# A minibinder against a Deinococcus DUF4123 protein, mutation by mutation

The starting design was a 64-residue minibinder that sat with its first two helices against a DUF4123 domain-containing protein from Deinococcus (the target sequence may be just one domain). None of these binders was made or assayed, so every structure and every effect on binding is a prediction.

Target: MRSSDANWLLSEELQSEAVAQTDGAAQARSVVALLNGGGLYTRTALLVLPLGWLGREGEISARLGIAHVHYQQWKLERISPDQSYLLYSAERLIAELDALCGEPYPYGTLLVSVFDLPLAALVPAELRKFWNYLFGTFSKRPRGVMLALPDGAPILPTETDLEGWQAAGRLARWEI

Starting design: MSRASIDPDSLRWFLIRTKNPPDKDSAIRFFKLIFGVDDDDDDDDDDDRLLRSVLRELERLAAR

Structure prediction before any mutation:
Amino acid sequence: MRSSDANWLLSEELQSEAVAQTDGAAQARSVVALLNGGGLYTRTALLVLPLGWLGREGEISARLGIAHVHYQQWKLERISPDQSYLLYSAERLIAELDALCGEPYPYGTLLVSVFDLPLAALVPAELRKFWNYLFGTFSKRPRGVMLALPDGAPILPTETDLEGWQAAGRLARWEI
Amino acid sequence: MSRASIDPDSLRWFLIRTKNPPDKDSAIRFFKLIFGVDDDDDDDDDDDRLLRSVLRELERLAAR
């Protein structure tokens, strides 16, 4: 096989991959590039998923070239079987994300799934405090954090606040 | 445990989310942990009844 034949084949594969990725993953790739690029003061972002993609976040992270953390599994592996209750607050959930950033993952950005469940345990004032901190104050961490959140979840930021995430380039919708 | 008014829509969300597979047993344990539900709870207010009804439905789904 000549090198020109190999280049032709590679060009067709790149074309196919670009078309497939443009349709549903383009926003997420843009956000990951921003999180990895080192220009953000607050390296956090949101990925909004259609319900049909819940449980498939490992496929998403593989397509994006980032690490996947299933928060429920991560947490249950780290608590005593005798534990009967977890007391969550905005501050404690921020500390959980800090702990994840300290884990020895081989990637510069984490996709954290199932974080909507502990957020559901927060009263509204704590939930707003969590979102405000994550958007504006969660700084100087060595990893980007992208939360995979189900579309339509009641814990999502308001539409006005989501416009702020989007204007910062830190919101993607998964449209496959 | 102190449970200031928990949003019923967030609890119903847990059910919607759990209807997709897998690992329903882990979801039940996680629900009990984050909402402070145990089998011998003697508190009988409306929030406790709602939490127990969600737990029963999760357990029913997991038995399938």

Binder helix 1 laid Trp13, Phe14 and Arg17 around the target's Asp116 and Leu117. Helix 2 brought Arg29, Phe30, Leu33, Ile34 and Phe35 against a surface that included target residues 71–88 and 117–121. Each trial mutated the binder and was compared with the running best, initially this design.

## The contact faces of helices 1 and 2

Trial 1 combined Trp13Tyr with Phe35Ile, and binding was predicted to go down. Trp13 had packed against the target's Leu51, Pro150, Ala153 and Pro154 and hydrogen-bonded to its Asp116, while Phe35 had rested on target Ala121. The variant had no reliable placement, and either mutation could have been responsible.

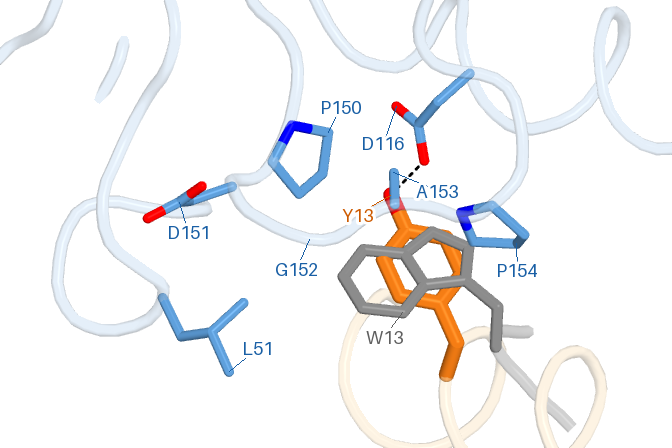
Trp13Tyr near target Leu51, Asp116 and Pro150, with the old side chain in gray, the new one in orange and target residues in blue. The close-ups each come from a single predicted structure, whose polar contacts are dashed; the discussion ignores those that don't recur across predictions.

For trial 2, Ser2Gln, Asp7Ala and Arg17Ser, the model expected binding to fall. In the binder's N-terminal loop, Ser2 had only grazed target Tyr85 and Asp7 had made no lasting contact. Arg17, though, had formed a salt bridge with target Asp116 and lain against Val114 and Leu117. Serine has neither that charge nor that reach, making it the likeliest reason the variant found no dependable pose.

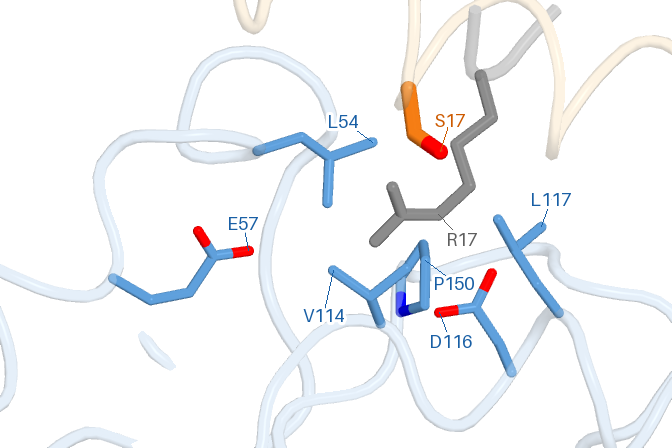
Arg17Ser, overlaid on the earlier pose, near target Glu57, Val114 and Asp116.

With Arg29Phe in place in trial 3, the binder was predicted to bind much worse. Arg29 had leaned on the target's Leu76 and hydrogen-bonded to the backbone of its Ser80. A phenyl ring cannot donate that bond, which may explain why the binder could no longer be placed with confidence.

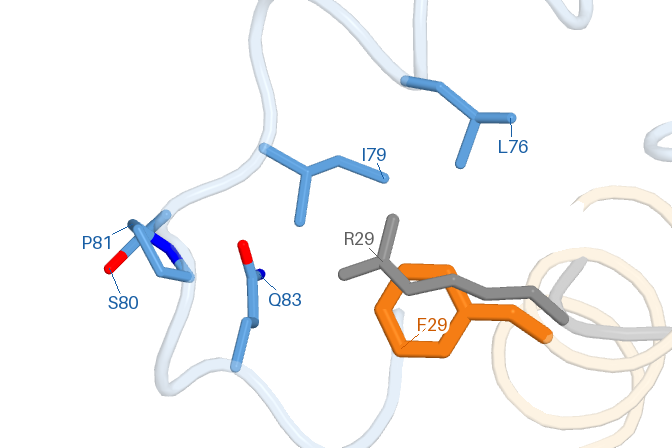
Arg29Phe beside target Leu76, Ser80 and Pro81.

When trial 4 applied Arg17Leu, Leu33Phe and Ile34Leu, predicted binding went down sharply. Leu33 had nestled among the target's Ile79 and residues 83–86, with a backbone-to-backbone hydrogen bond to Leu86, and Ile34 had touched target Tyr88. A ring at 33 might crowd that site, but the Arg17 salt bridge was removed too, and no clear pose remained to separate the effects.

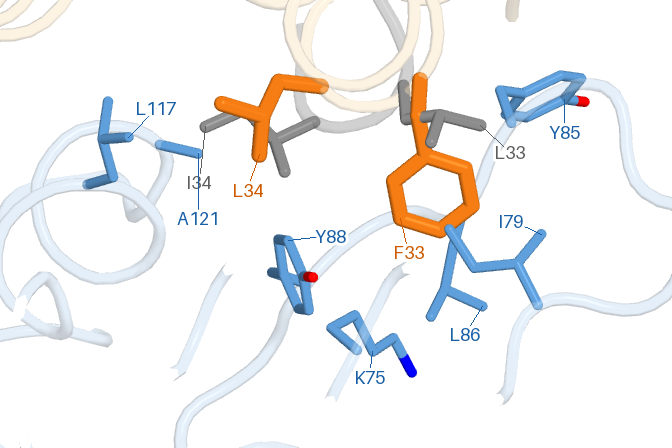
Leu33Phe and Ile34Leu near target Ile79, Tyr85, Leu86 and Tyr88.

For Ser26Gly, Ile34Val and Phe35Tyr in trial 5, the model expected binding to hold. Binder position 26 skimmed target Gln72 and Leu76 either way, and Val34 kept the contact with Tyr88. Tyr35 stayed on target Ala121 and added packing and a hydrogen bond to Leu117, the latter through that residue's backbone. Elsewhere, binder Asp7 reached target Pro154, while Trp13 lost its bond to Asp116. Gains and losses may have cancelled, and the starting design remained the running best.

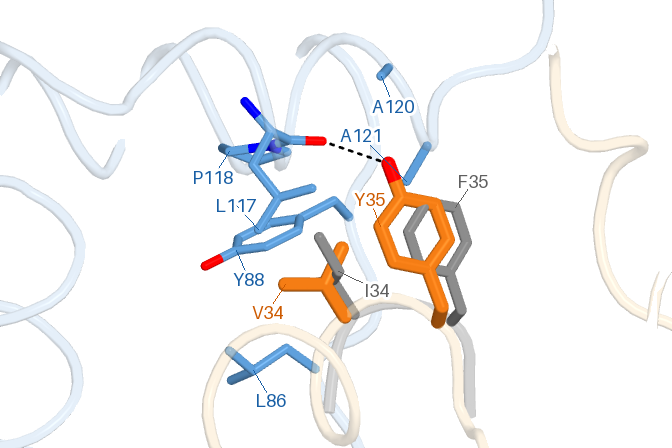
Ile34Val and Phe35Tyr near target Tyr88, Leu117 and Ala121.

## Around Arg17 and the middle of helix 2

With Arg17Asn alone in trial 6, the binder was expected to bind worse. Asparagine is polar but short and neutral, so it could not replace the salt bridge to target Asp116, and the pose became uncertain. This isolated position 17 and suggested that polarity without length and positive charge was not enough.

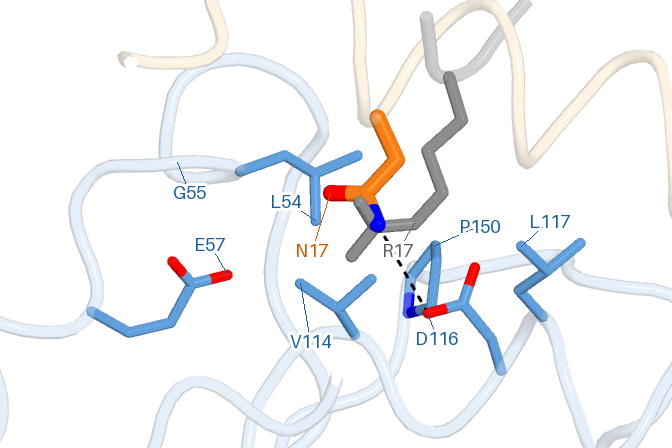
Arg17Asn near target Glu57, Val114 and Asp116.

When Arg17Phe, Arg29Met and Phe30His were applied in trial 7, predicted binding went down a long way. Phe30 had been a hub, touching the target's Tyr71, Gln72, Lys75, Leu76, Leu117 and Pro118. The smaller, more polar histidine probably suited that site poorly. Both arginines' polar interactions were also removed, so the loss of a credible pose had several possible causes.

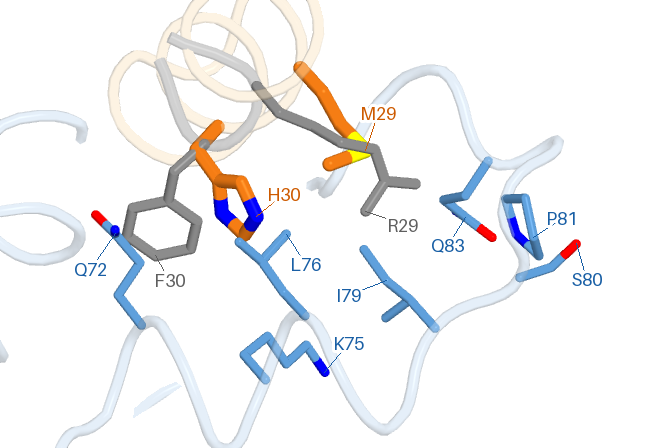
Phe30His and Arg29Met, overlaid on the earlier pose, near target Gln72, Lys75, Leu76 and Ser80.

For trial 8, Ser26Leu, Arg29Ala and Ile34Ala, the model expected binding to fall. The alanines cut back the side chains that had reached the target's Ser80 backbone and Tyr88, while leucine added bulk where Ser26 had hardly touched. No trustworthy pose emerged. The result agreed with a need for Arg29 without isolating it.

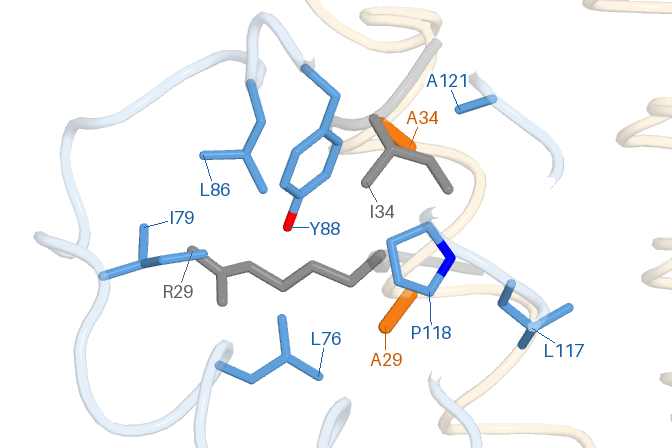
Ile34Ala and Arg29Ala near target Leu76, Leu86 and Tyr88.

With Ser5Gly and Arg17Ile in trial 9, the binder was predicted to bind worse. Ser5 had only brushed target Val123, so the unsettled pose more probably came from putting a hydrocarbon side chain opposite target Asp116.

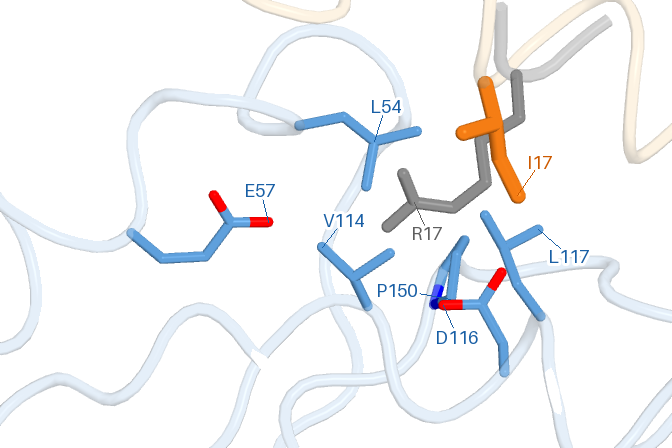
Arg17Ile, overlaid on the earlier pose, near target Glu57, Asp116 and Leu117.

## The N-terminal loop and the helices that follow it

When trial 10 applied Met1Ile and Ala4Phe, predicted binding stayed flat. Ile1 gave up the contact Met1 had made with target Tyr85. Phe4 settled on target Ala121, whereas Ala4 had just grazed Val123. This looked like an even trade at the edge of the interface, and neither mutation was kept.

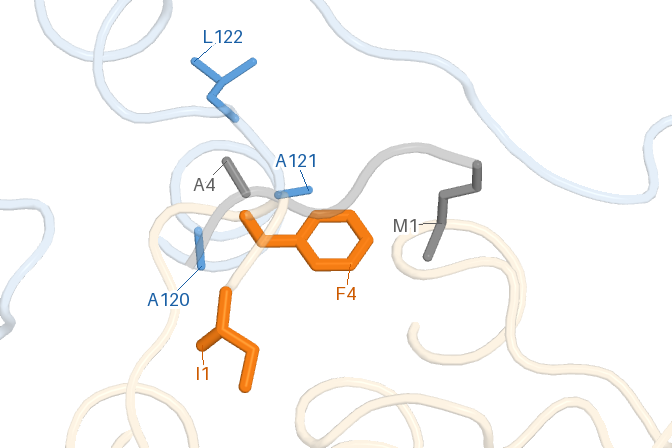
Ala4Phe and Met1Ile, with the old binder overlaid on the new pose, and target Ala120, Ala121 and Leu122.

For Phe30Ile, Leu33Ile and Ile34Val in trial 11, the model expected binding to fall steeply. All three positions stayed hydrophobic, yet the binder had no convincing placement. Val34 had been tolerated in trial 5, which pointed toward 30 or 33. Isoleucine branches close to the backbone, and it may have failed to fill the Phe30 site or to fit against target residues 83–86 as leucine did.

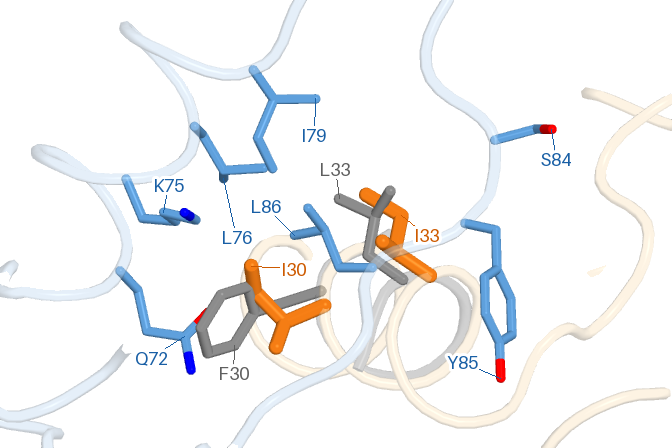
Phe30Ile and Leu33Ile near target Lys75, Leu76, Ile79 and Leu86.

With Trp13Ile, Ile34Val and Gly36Asn in place in trial 12, the binder was predicted to bind much better. Ile13 kept the target's Pro150 and Ala153 but let go of Leu51, Pro154 and the hydrogen bond to Asp116. Val34 lay against target Leu117 rather than Tyr88, and Asn36, just past helix 2, packed on target Tyr85, which glycine had scarcely reached.

Elsewhere, binder Asp7 and Asp9 met target Pro154, and Arg17 gained a salt bridge with target Glu57. A smaller residue at 13 may have let helix 1 reseat, but no mutation here was tested alone. All three were carried forward in the new running best.

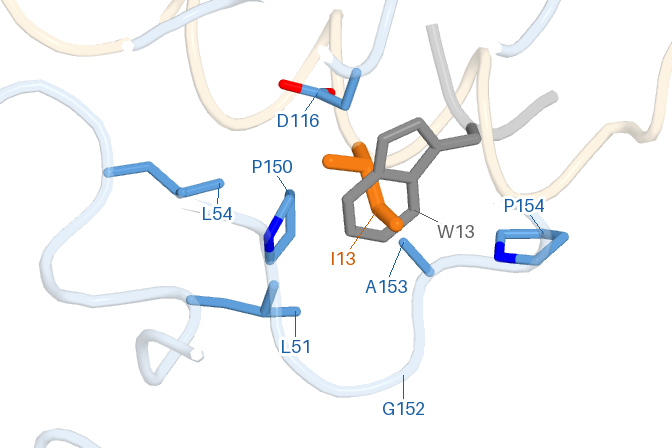
Trp13Ile near target Leu51, Pro150, Ala153 and Pro154.

When Met1Pro was applied in trial 13, predicted binding went down. In this background neither methionine nor proline held a contact with the target, so the contacts did not explain the drop.

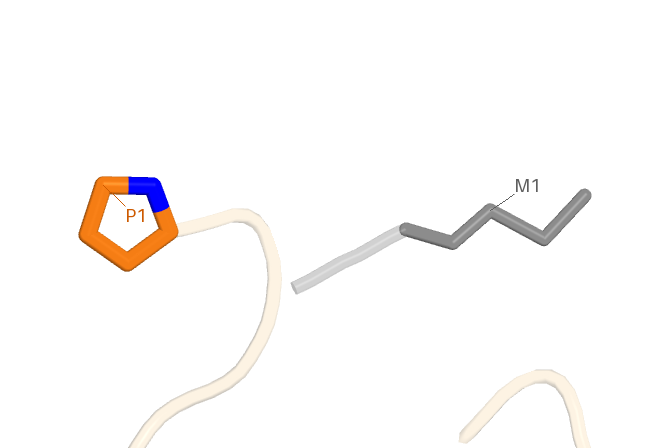
Met1Pro, with the old binder overlaid on the new pose and no target residue close enough to draw.

## The surface around target Leu117

For Ser10Tyr in trial 14, the model expected binding to fall. On helix 1, Ser10 had only lightly touched the target's Ala120, Pro154 and Ile155. Tyr10 packed against target Asp116, Leu117, Ala120 and Pro154, and hydrogen-bonded to Asp116 and the Leu117 backbone. Binder Ile13 and Arg17 also picked up target Leu51 and Leu54, respectively.

However, binder Asp9 lost target Pro154, Phe30 lost Pro118 and Leu33 lost Ile79. The large ring may have bought its local contacts by shifting helix 2 out of its seat.

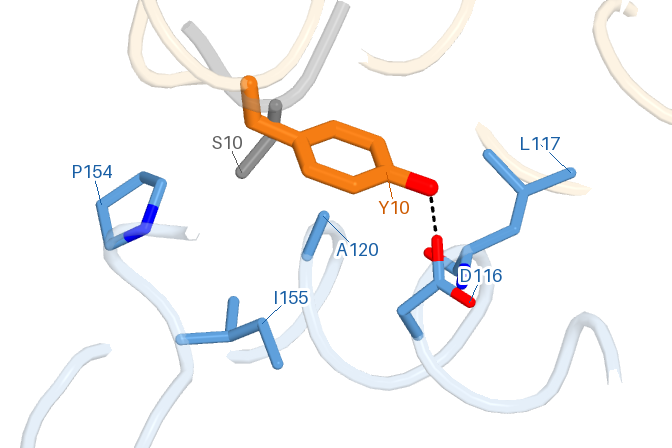
Ser10Tyr among target Asp116, Leu117, Ala120 and Pro154.

With Phe14Ala in trial 15, the binder was predicted to bind far worse. Phe14 had covered target Leu117, which alanine hardly reached. Binder Val34 and Phe35 lost that leucine as well, although Arg17 gained it. Phe14 thus seemed to hold together a hydrophobic cluster spanning both helices, a larger job than its own contacts suggested.

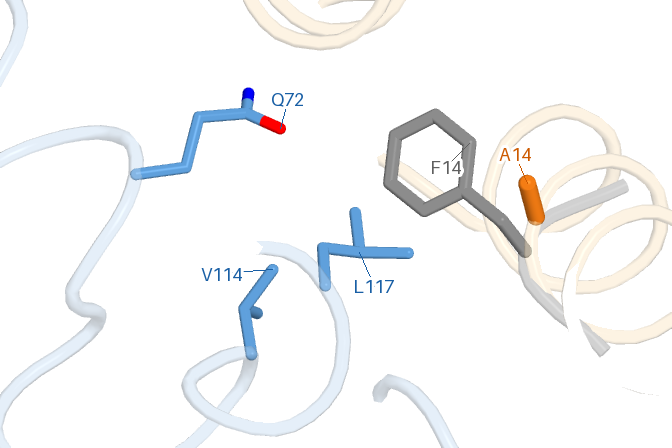
Phe14Ala near target Gln72, Val114 and Leu117.

When Phe35Tyr was applied alone in trial 16, predicted binding went down. In the running best, Phe35 lay on the target's Leu117, Ala120 and Ala121. Tyr35 lost Ala120 and lacked the backbone hydrogen bond it had made in trial 5. A hydroxyl on this nonpolar patch may be tolerable only when it finds a partner.

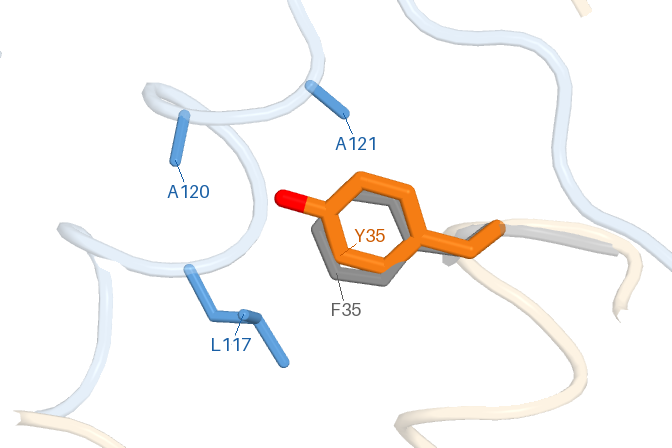
Phe35Tyr against target Leu117, Ala120 and Ala121.

## The binder's loops and helix 3

For Asp43Gly and Val54Thr in trial 17, the model expected binding to rise. Neither binder position, 43 in the aspartate-rich loop or 54 in helix 3, held a target contact before or after. Binder Arg17 did gain packing against the target's Leu54. Any benefit was presumably indirect, perhaps through loop flexibility or reduced charge crowding, and could not be assigned to either mutation. Both joined the running best.

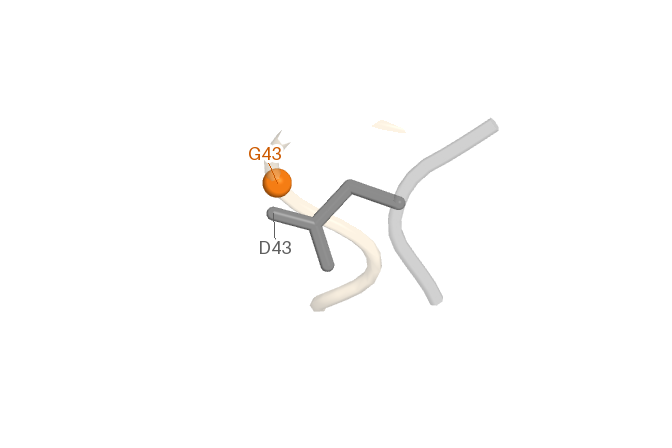
Asp43Gly, with the old binder overlaid on the new pose and no target residue close enough to draw.

With Pro21Ser in trial 18, the binder was predicted to bind better. This position, in the loop between helices 1 and 2, stayed clear of the target, so contacts gave no explanation. Serine allows more backbone freedom than proline and might have helped the helices settle. The mutation was kept.

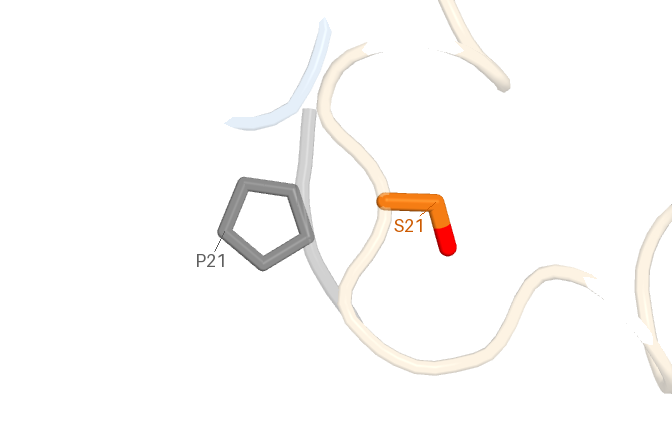
Pro21Ser, with no target residue close enough to draw.

When Met1Pro was applied to this running best in trial 19, predicted binding stayed flat. Again, neither residue engaged the target. The difference from trial 13 suggested that the earlier drop was no general rule about proline here. Met1 stayed.

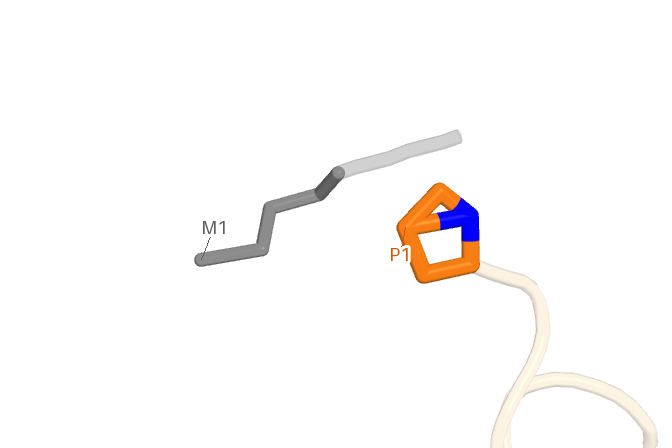
Met1Pro, with the old binder overlaid on the new pose and no target residue within drawing range.

## What this target wants from a binder

The best design overall came from trial 18 and carried Trp13Ile, Pro21Ser, Ile34Val, Gly36Asn, Asp43Gly and Val54Thr. It was predicted to bind far better than the start, with a confidently modelled interface.

Final design: MSRASIDPDSLRIFLIRTKNSPDKDSAIRFFKLVFNVDDDDDGDDDDDRLLRSTLRELERLAAR

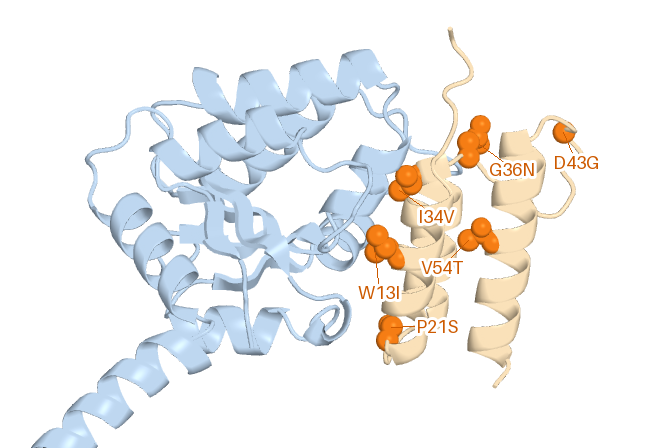
The final complex, with the target in pale blue, the binder in pale orange and side chains that differ from the start as orange spheres.

The predictions favored a hydrophobic cluster around target Leu117, built from binder Phe14, Phe30, Val34 and Phe35, with Leu33 fitted against target residues 83–86. Single mutations supported phenylalanine at 14 and 35, while the case for Phe30 and Leu33 rested on contacts and combined mutations. Two binder arginines flanked this cluster: Arg17 paired with target Glu57 and Asp116, and Arg29 hydrogen-bonded to the backbone of target Ser80 and Pro81. Every variant that replaced either was predicted to bind worse.

The model also favored, as a set, a compact isoleucine at 13 against target Pro150 and Ala153, valine at 34, and asparagine at 36 against target Tyr85. It disfavored a bulky ring at 10, a tiny side chain at 14, an unpartnered hydroxyl at 35 and neutral replacements for the arginines. Positions away from the interface were worth varying, but extra contacts at one position were no guarantee of better predicted binding when the rest of the interface loosened.